Interviewer: The target is phenylacetate-CoA oxygenase subunit PaaJ: MVTDVTQPPVVEAGAGTRTDAGTGAAARTGAETRLEAELRRLAGSVPDPELPVLTLEELGVLRGVQLLGPGRVEVELTPTYTGCPAIEAMTSDIEQVLHDHGIPDVSVVKVLSPAWSTDDISAEGRRKLAEFGIAPPRPHAADGPVLLTLSVRCPQCGSTDTELLSRFSSTACKALRRCVACREPFDHFKEL

The starting minibinder is: DDEEEEYFRRRGRRLIRYLRLFRYQRRYYRRHGIDYEEHIRRHRRSFRERVYLFLEDYREYLRR

Backbone model:
Amino acid sequence: MVTDVTQPPVVEAGAGTRTDAGTGAAARTGAETRLEAELRRLAGSVPDPELPVLTLEELGVLRGVQLLGPGRVEVELTPTYTGCPAIEAMTSDIEQVLHDHGIPDVSVVKVLSPAWSTDDISAEGRRKLAEFGIAPPRPHAADGPVLLTLSVRCPQCGSTDTELLSRFSSTACKALRRCVACREPFDHFKEL
Amino acid sequence: DDEEEEYFRRRGRRLIRYLRLFRYQRRYYRRHGIDYEEHIRRHRRSFRERVYLFLEDYREYLRR
């Protein structure tokens, strides 16, 4: 589109970048930025169909929302695993919520790199999991030996004295554990 | 004692919330035409297991 634009280098405010490799888009207006943020919020408010305690924003699968033109938006999703059937449902729900907001042309695309990790779950998502009674996944790259962070904390009473009852709970991504202190069973969202 | 009774009431309320989650998920999959039979079976088994554990613990408490 902008292959034939011969403009002198222009140093804008901030660190002036003159690189025009593959870009020719006009600067965004404040209204376009606010609209894009609102569309991100709407798309991110869609519940995860496999675990609707979390929204897509909190699950960390929403990789981007870009306004491509009047009434045109692209949404980027990453699947939590290969062949996830929920991705089609997420796509459908995002399309619906944005259509209902007046955006007629919505494109939802899959982004496979980087792969989704349980580290992508937001702090709010982790809080909501624990509040619901699901022990959230522990962060990767833990400081210190992995053995010191192998404890899974009971989401009900906070005790680290918990034991595994089953490697699989209602889904393969969760294990069933039991707190030794308060005796309540709970799901643990296993690290990936 | 009063604390133990409140514990079981809270745990019971969490079971009801879990059942509501399961019903929501089933409705969601049906609405989207997603093959949900295996998913539903796993959720139903998991809920029944939680109910068995609750009843076992509550019965033991009552024996005290």

Designer: Every structure and binding effect here is computed rather than measured.

Interviewer: Take R14D/Y18L/L53D. Binder R14 hydrogen-bonds to target Q156 and forms a salt bridge with E184, Y18 grazes target S170 and D187, and L53 rests on target P185. Is the predicted effect enhancing, neutral or detrimental?

Designer: Strongly detrimental, with no reliable pose. Aspartate at 14 probably turns attraction to target E184 into repulsion, while aspartate at 53 puts charge against a nonpolar ring. The start remains the working design.

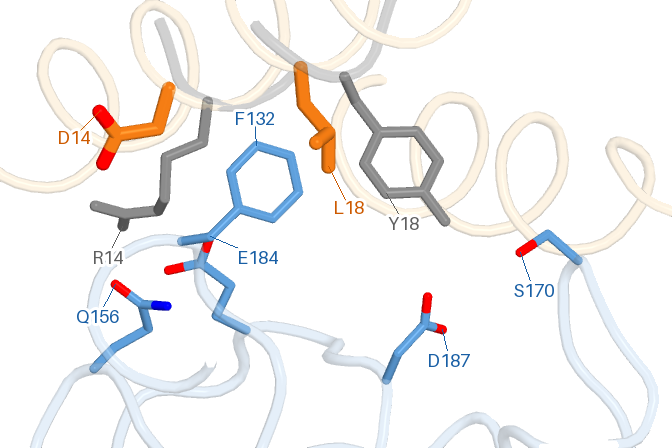
R14D/Y18L overlaid on the earlier pose, with old side chains gray, new ones orange, and target F132, Q156, S170, E184 and D187 blue. Dashes in these pictures mark polar contacts in a single prediction; the discussion ignores those that don't recur across predictions.

Interviewer: In Y28V/Y29K/D57W, binder Y28 lies against target P49 and A89 and hydrogen-bonds to D93. Y29 brushes target P49 and E50, and D57 pairs with target R178. Is this a predicted gain in binding?

Designer: No, a large loss, and its placement is uncertain. Valine lacks tyrosine's reach and hydroxyl, which may matter, though the changes are not separated.

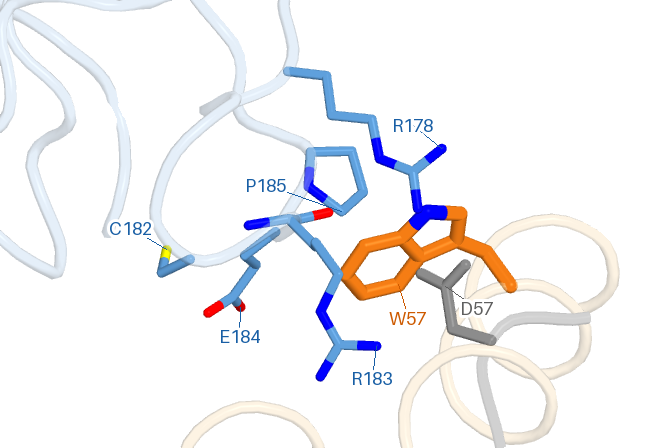
D57W overlaid on the earlier pose, near target R178, R183 and P185.

Interviewer: Y18F/L21Q/R50A alters binder Y18, along with L21, which sits against target P52 and F132, and R50, which forms a salt bridge with target D187. What affinity change is expected?

Designer: A large decrease, without a dependable pose. Making a hydrophobic contact polar and deleting a charge pair could both contribute.

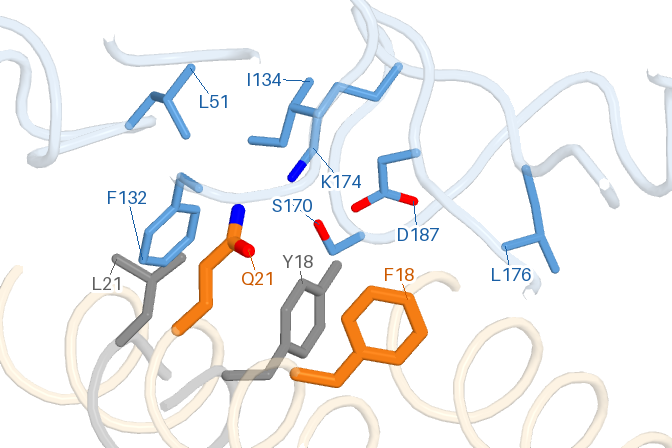
L21Q and Y18F, with target L51, F132, I134, S170 and D187.

Interviewer: Consider Q25E/H32R. Binder Q25 hydrogen-bonds to the target's E50 backbone and touches P52, while H32 touches target A89 and hydrogen-bonds to D93. Is this predicted to be beneficial?

Designer: No, detrimental. R32 forms a salt bridge with target D93, but E25 keeps only the P52 contact, plausibly because glutamate cannot donate the hydrogen bond. Binder R17 also loses its bond to the target's F132 backbone, and new contacts with target V53 and S170 apparently do not compensate.

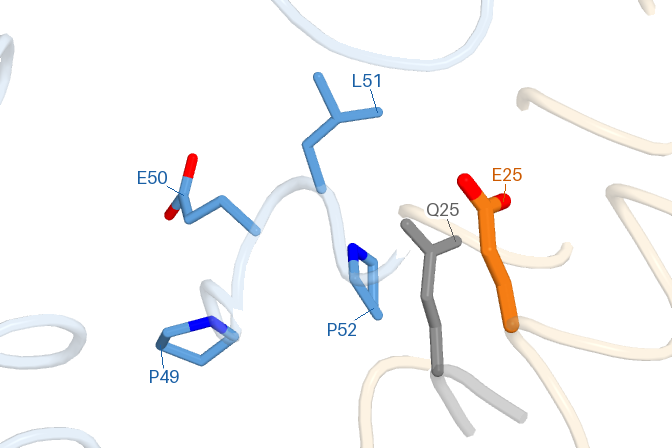
Q25E, with target P49, E50, L51 and P52.

Interviewer: In R11W/D57N, binder R11 touches target E184 and sits near the similarly charged R178, the partner of binder D57. Would dropping this candidate mean missing a better binder?

Designer: No, it is predicted to bind about the same, so it is not carried forward. W11 lies against target R183, E184 and P185, and N57 touches target R183. Added packing and reduced repulsion may offset the lost salt bridge.

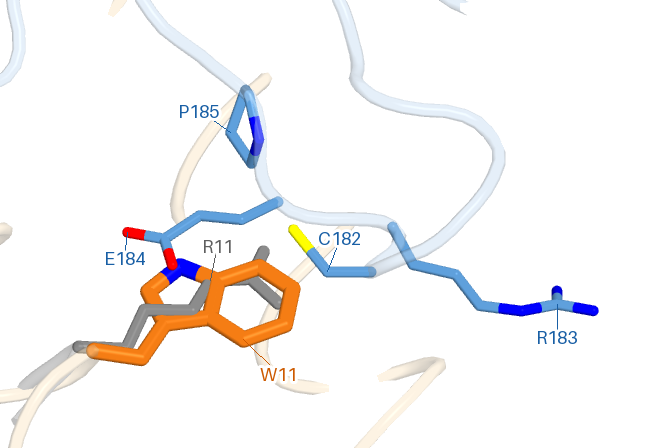
R11W, with target C182, R183, E184 and P185.

Interviewer: For F8L/H32F/L53M, binder F8 has no steady contact, H32 bonds to target D93, and L53 meets target P185. Does predicted binding match, exceed or fall short of the working design's?

Designer: It falls short, and the pose is unresolved. Phenylalanine cannot supply histidine's hydrogen bond, which is one possible cause.

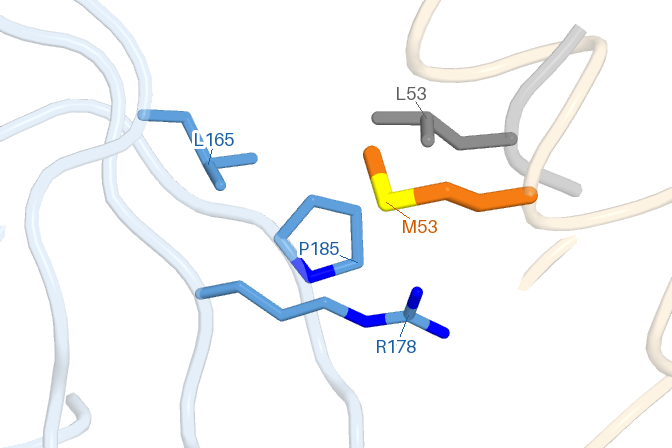
L53M, with target L165, R178 and P185.

Interviewer: R14S/I34V/L53A shortens binder R14 by target Q156 and E184, L53 by target P185, and loop residue I34, which skims target P85 and A89. How would you classify the predicted effect?

Designer: Strongly detrimental, with no trustworthy pose. Serine lacks arginine's charge and length, and alanine probably covers less of the proline.

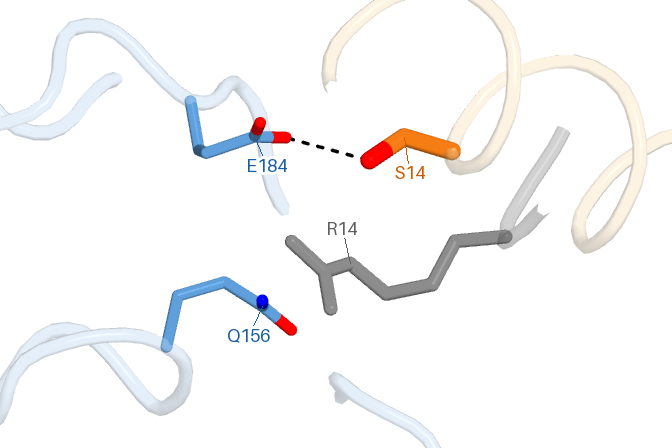
R14S, with target Q156 and E184.

Interviewer: R50L/D57F replaces the binder's salt-bridge partners for target D187 and R178. Does it gain binding in the model?

Designer: No, it loses heavily and finds no clear placement. Position 57 can give up its charge alongside R11W, so I suspect the missing charge at 50, though phenylalanine's bulk may also hurt.

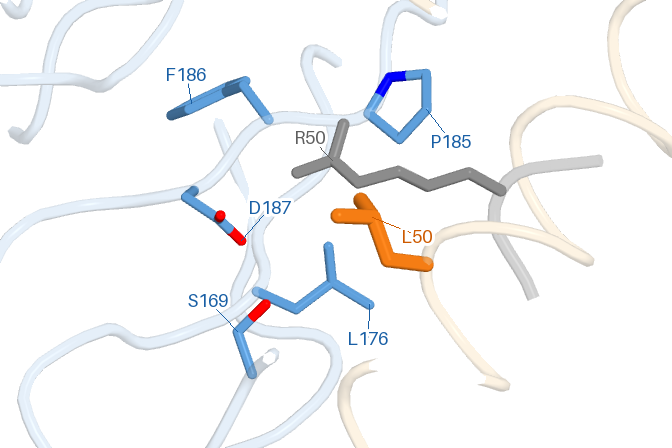
R50L, with target L176, P185 and D187.

Interviewer: R14H/Q25I/Y29F changes binder R14, the partner of target Q156 and E184, plus Q25 and Y29, both by target E50. What is expected for affinity?

Designer: A large decrease, leaving the contacts uncertain. Histidine is short and mostly neutral, and isoleucine's side chain cannot hydrogen-bond, so polar anchors along the first helix may be lost.

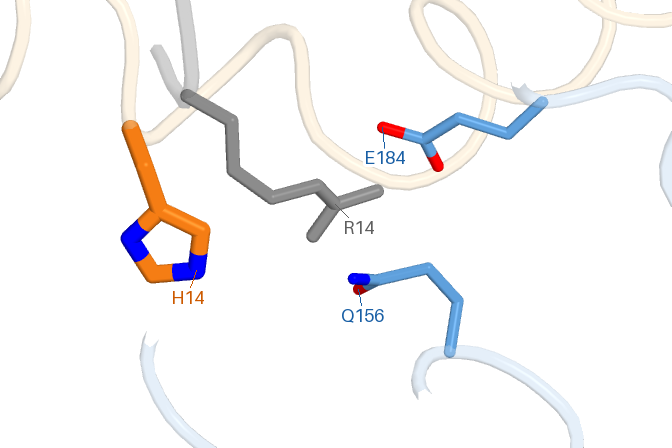
R14H overlaid on the earlier pose, near target Q156 and E184.

Interviewer: With R14H/Y29W/R50L, binder R14 and R50 start out paired with target E184 and D187, and Y29 is peripheral. Is this expected to help engagement?

Designer: No, it is very harmful, and no convincing pose emerges. A larger ring at 29 seemingly cannot make up for removing both acids' partners.

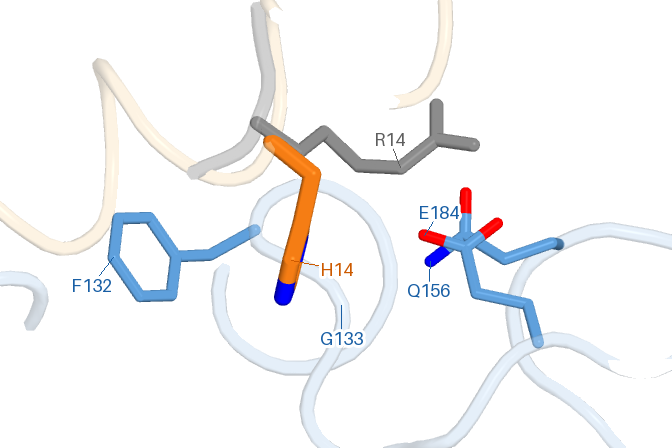
R14H overlaid on the earlier pose, near target F132, Q156 and E184.

Interviewer: In Q25V/I34V/R50L, binder Q25 bonds to the target's E50 backbone, I34 grazes target P85 and A89, and R50 pairs with target D187. Would skipping it mean missing a better binder?

Designer: No, predicted binding declines sharply, with no settled pose. Nonpolar side chains at 25 and 50 cannot make those polar interactions, which is the likely cost.

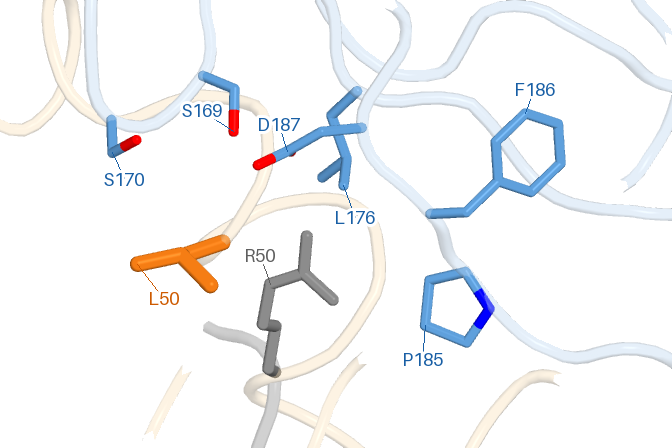
R50L overlaid on the earlier pose, near target L176, P185 and D187.

Interviewer: R11K/R14I/R17L alters binder R11 and R14, both against target E184, and R17, which bonds to the target's F132 backbone. Does modelled binding match, exceed or trail the working design's?

Designer: It trails far behind, and the placement is unreliable. Lysine preserves the charge at 11, so the hydrophobic replacements seem likelier causes.

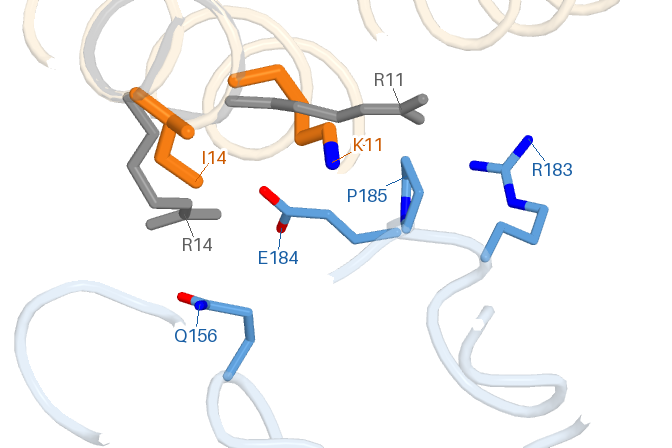
R11K/R14I overlaid on the earlier pose, near target Q156, R183, E184 and P185.

Interviewer: R42Y/H43F changes neighbours on the binder's second helix, both resting against target S170. Is the predicted effect enhancing, neutral or detrimental?

Designer: Strongly enhancing, and this becomes the working design. Y42 spreads over target F168, S170, T171 and A172, while F43 only brushes S170. An aromatic ring plausibly suits this uncharged loop better than arginine does, although neither change is tested alone.

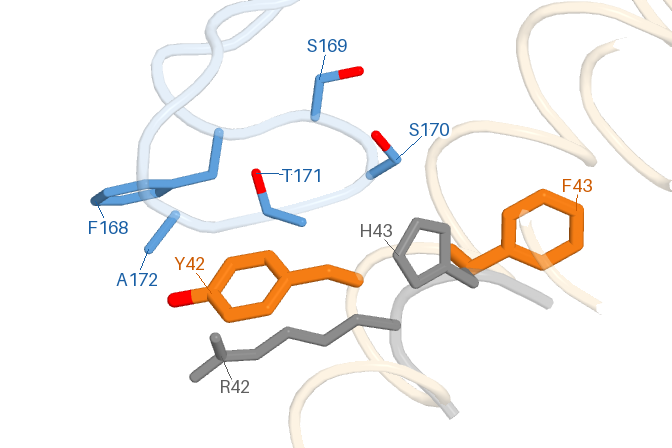
R42Y/H43F, with target F168, S169, S170, T171 and A172.

Interviewer: On that background, take R11W/Q25R. Binder R11 touches target E184 near R178, and Q25 bonds to the target's E50 backbone. Is this a predicted gain in binding?

Designer: No, a large loss. W11 meets target P185, and R25 keeps the backbone bond but approaches target K174, which may repel it. Binder Y7 shifts its bond from target C182 to R178, and R14 and L53 lose packing against target Q156 and P185. That rearrangement could also contribute, despite a new salt bridge from binder R10 to target E184.

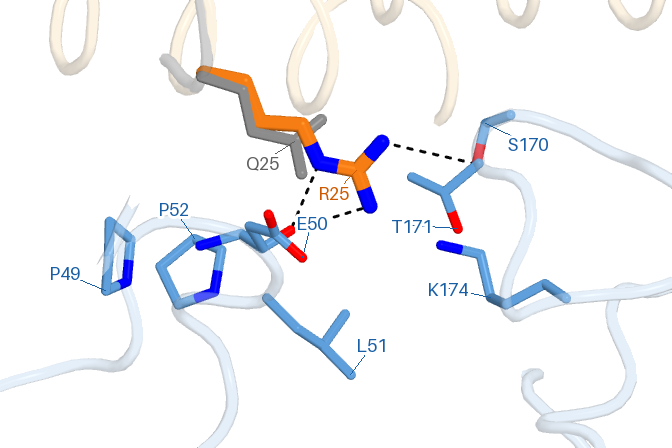
Q25R, with target E50, P52 and K174.

Interviewer: For Y18W/H39N/R50K, the working design's Y18 hydrogen-bonds to target S170, H39 skims target S170 and T171, and R50 touches target P185 and pairs with D187. What affinity change is expected?

Designer: An increase, so these changes are kept. W18 contacts target F132, I134, S170 and D187. K50 retains arginine's contacts and adds target L176, while N39 stays marginal. Binder Y7 and S46 gain bonds to the target backbone at E184 and S170, though Y42 leaves S170. Broader packing with the charge preserved probably helps, but no single change can take the credit.

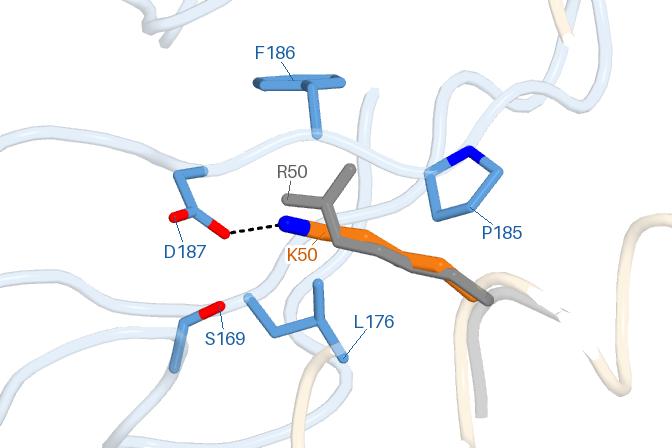
R50K, with target S169, L176, P185 and D187.

Interviewer: Which design is best overall?

Designer: The one carrying Y18W/H39N/R42Y/H43F/R50K, which has a confidently modelled interface and is predicted to bind far better than the start: DDEEEEYFRRRGRRLIRWLRLFRYQRRYYRRHGIDYEENIRYFRRSFREKVYLFLEDYREYLRR

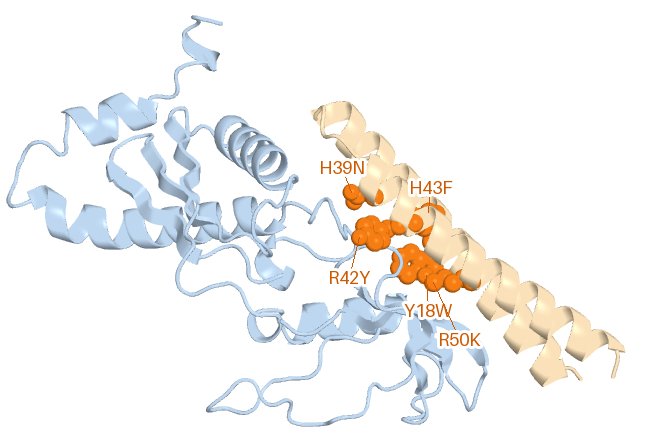
The final complex, with the target pale blue, the binder pale orange and the changed side chains as orange spheres.

Interviewer: What does this target want from a binder?

Designer: On the binder's first helix, the predictions favor arginine at 14 for target Q156 and E184, a large aromatic at 18 for target F132 and I134, and leucine at 21 for target P52 and F132. They also favor keeping hydrogen-bond donors: R17 and Q25 for the target backbone, and Y28 and H32 for target D93.

On the second helix, they favor the aromatic pair Y42 and F43 by the target's F168 to A172 loop, a positive charge at 50 for target D187, and leucine at 53 against target P185.

Because the changes come in groups, these preferences are inferences. Still, the predictions argue against removing the positive charge at 14 or 50, putting either charge at 25, or replacing those hydrogen-bond donors with nonpolar side chains.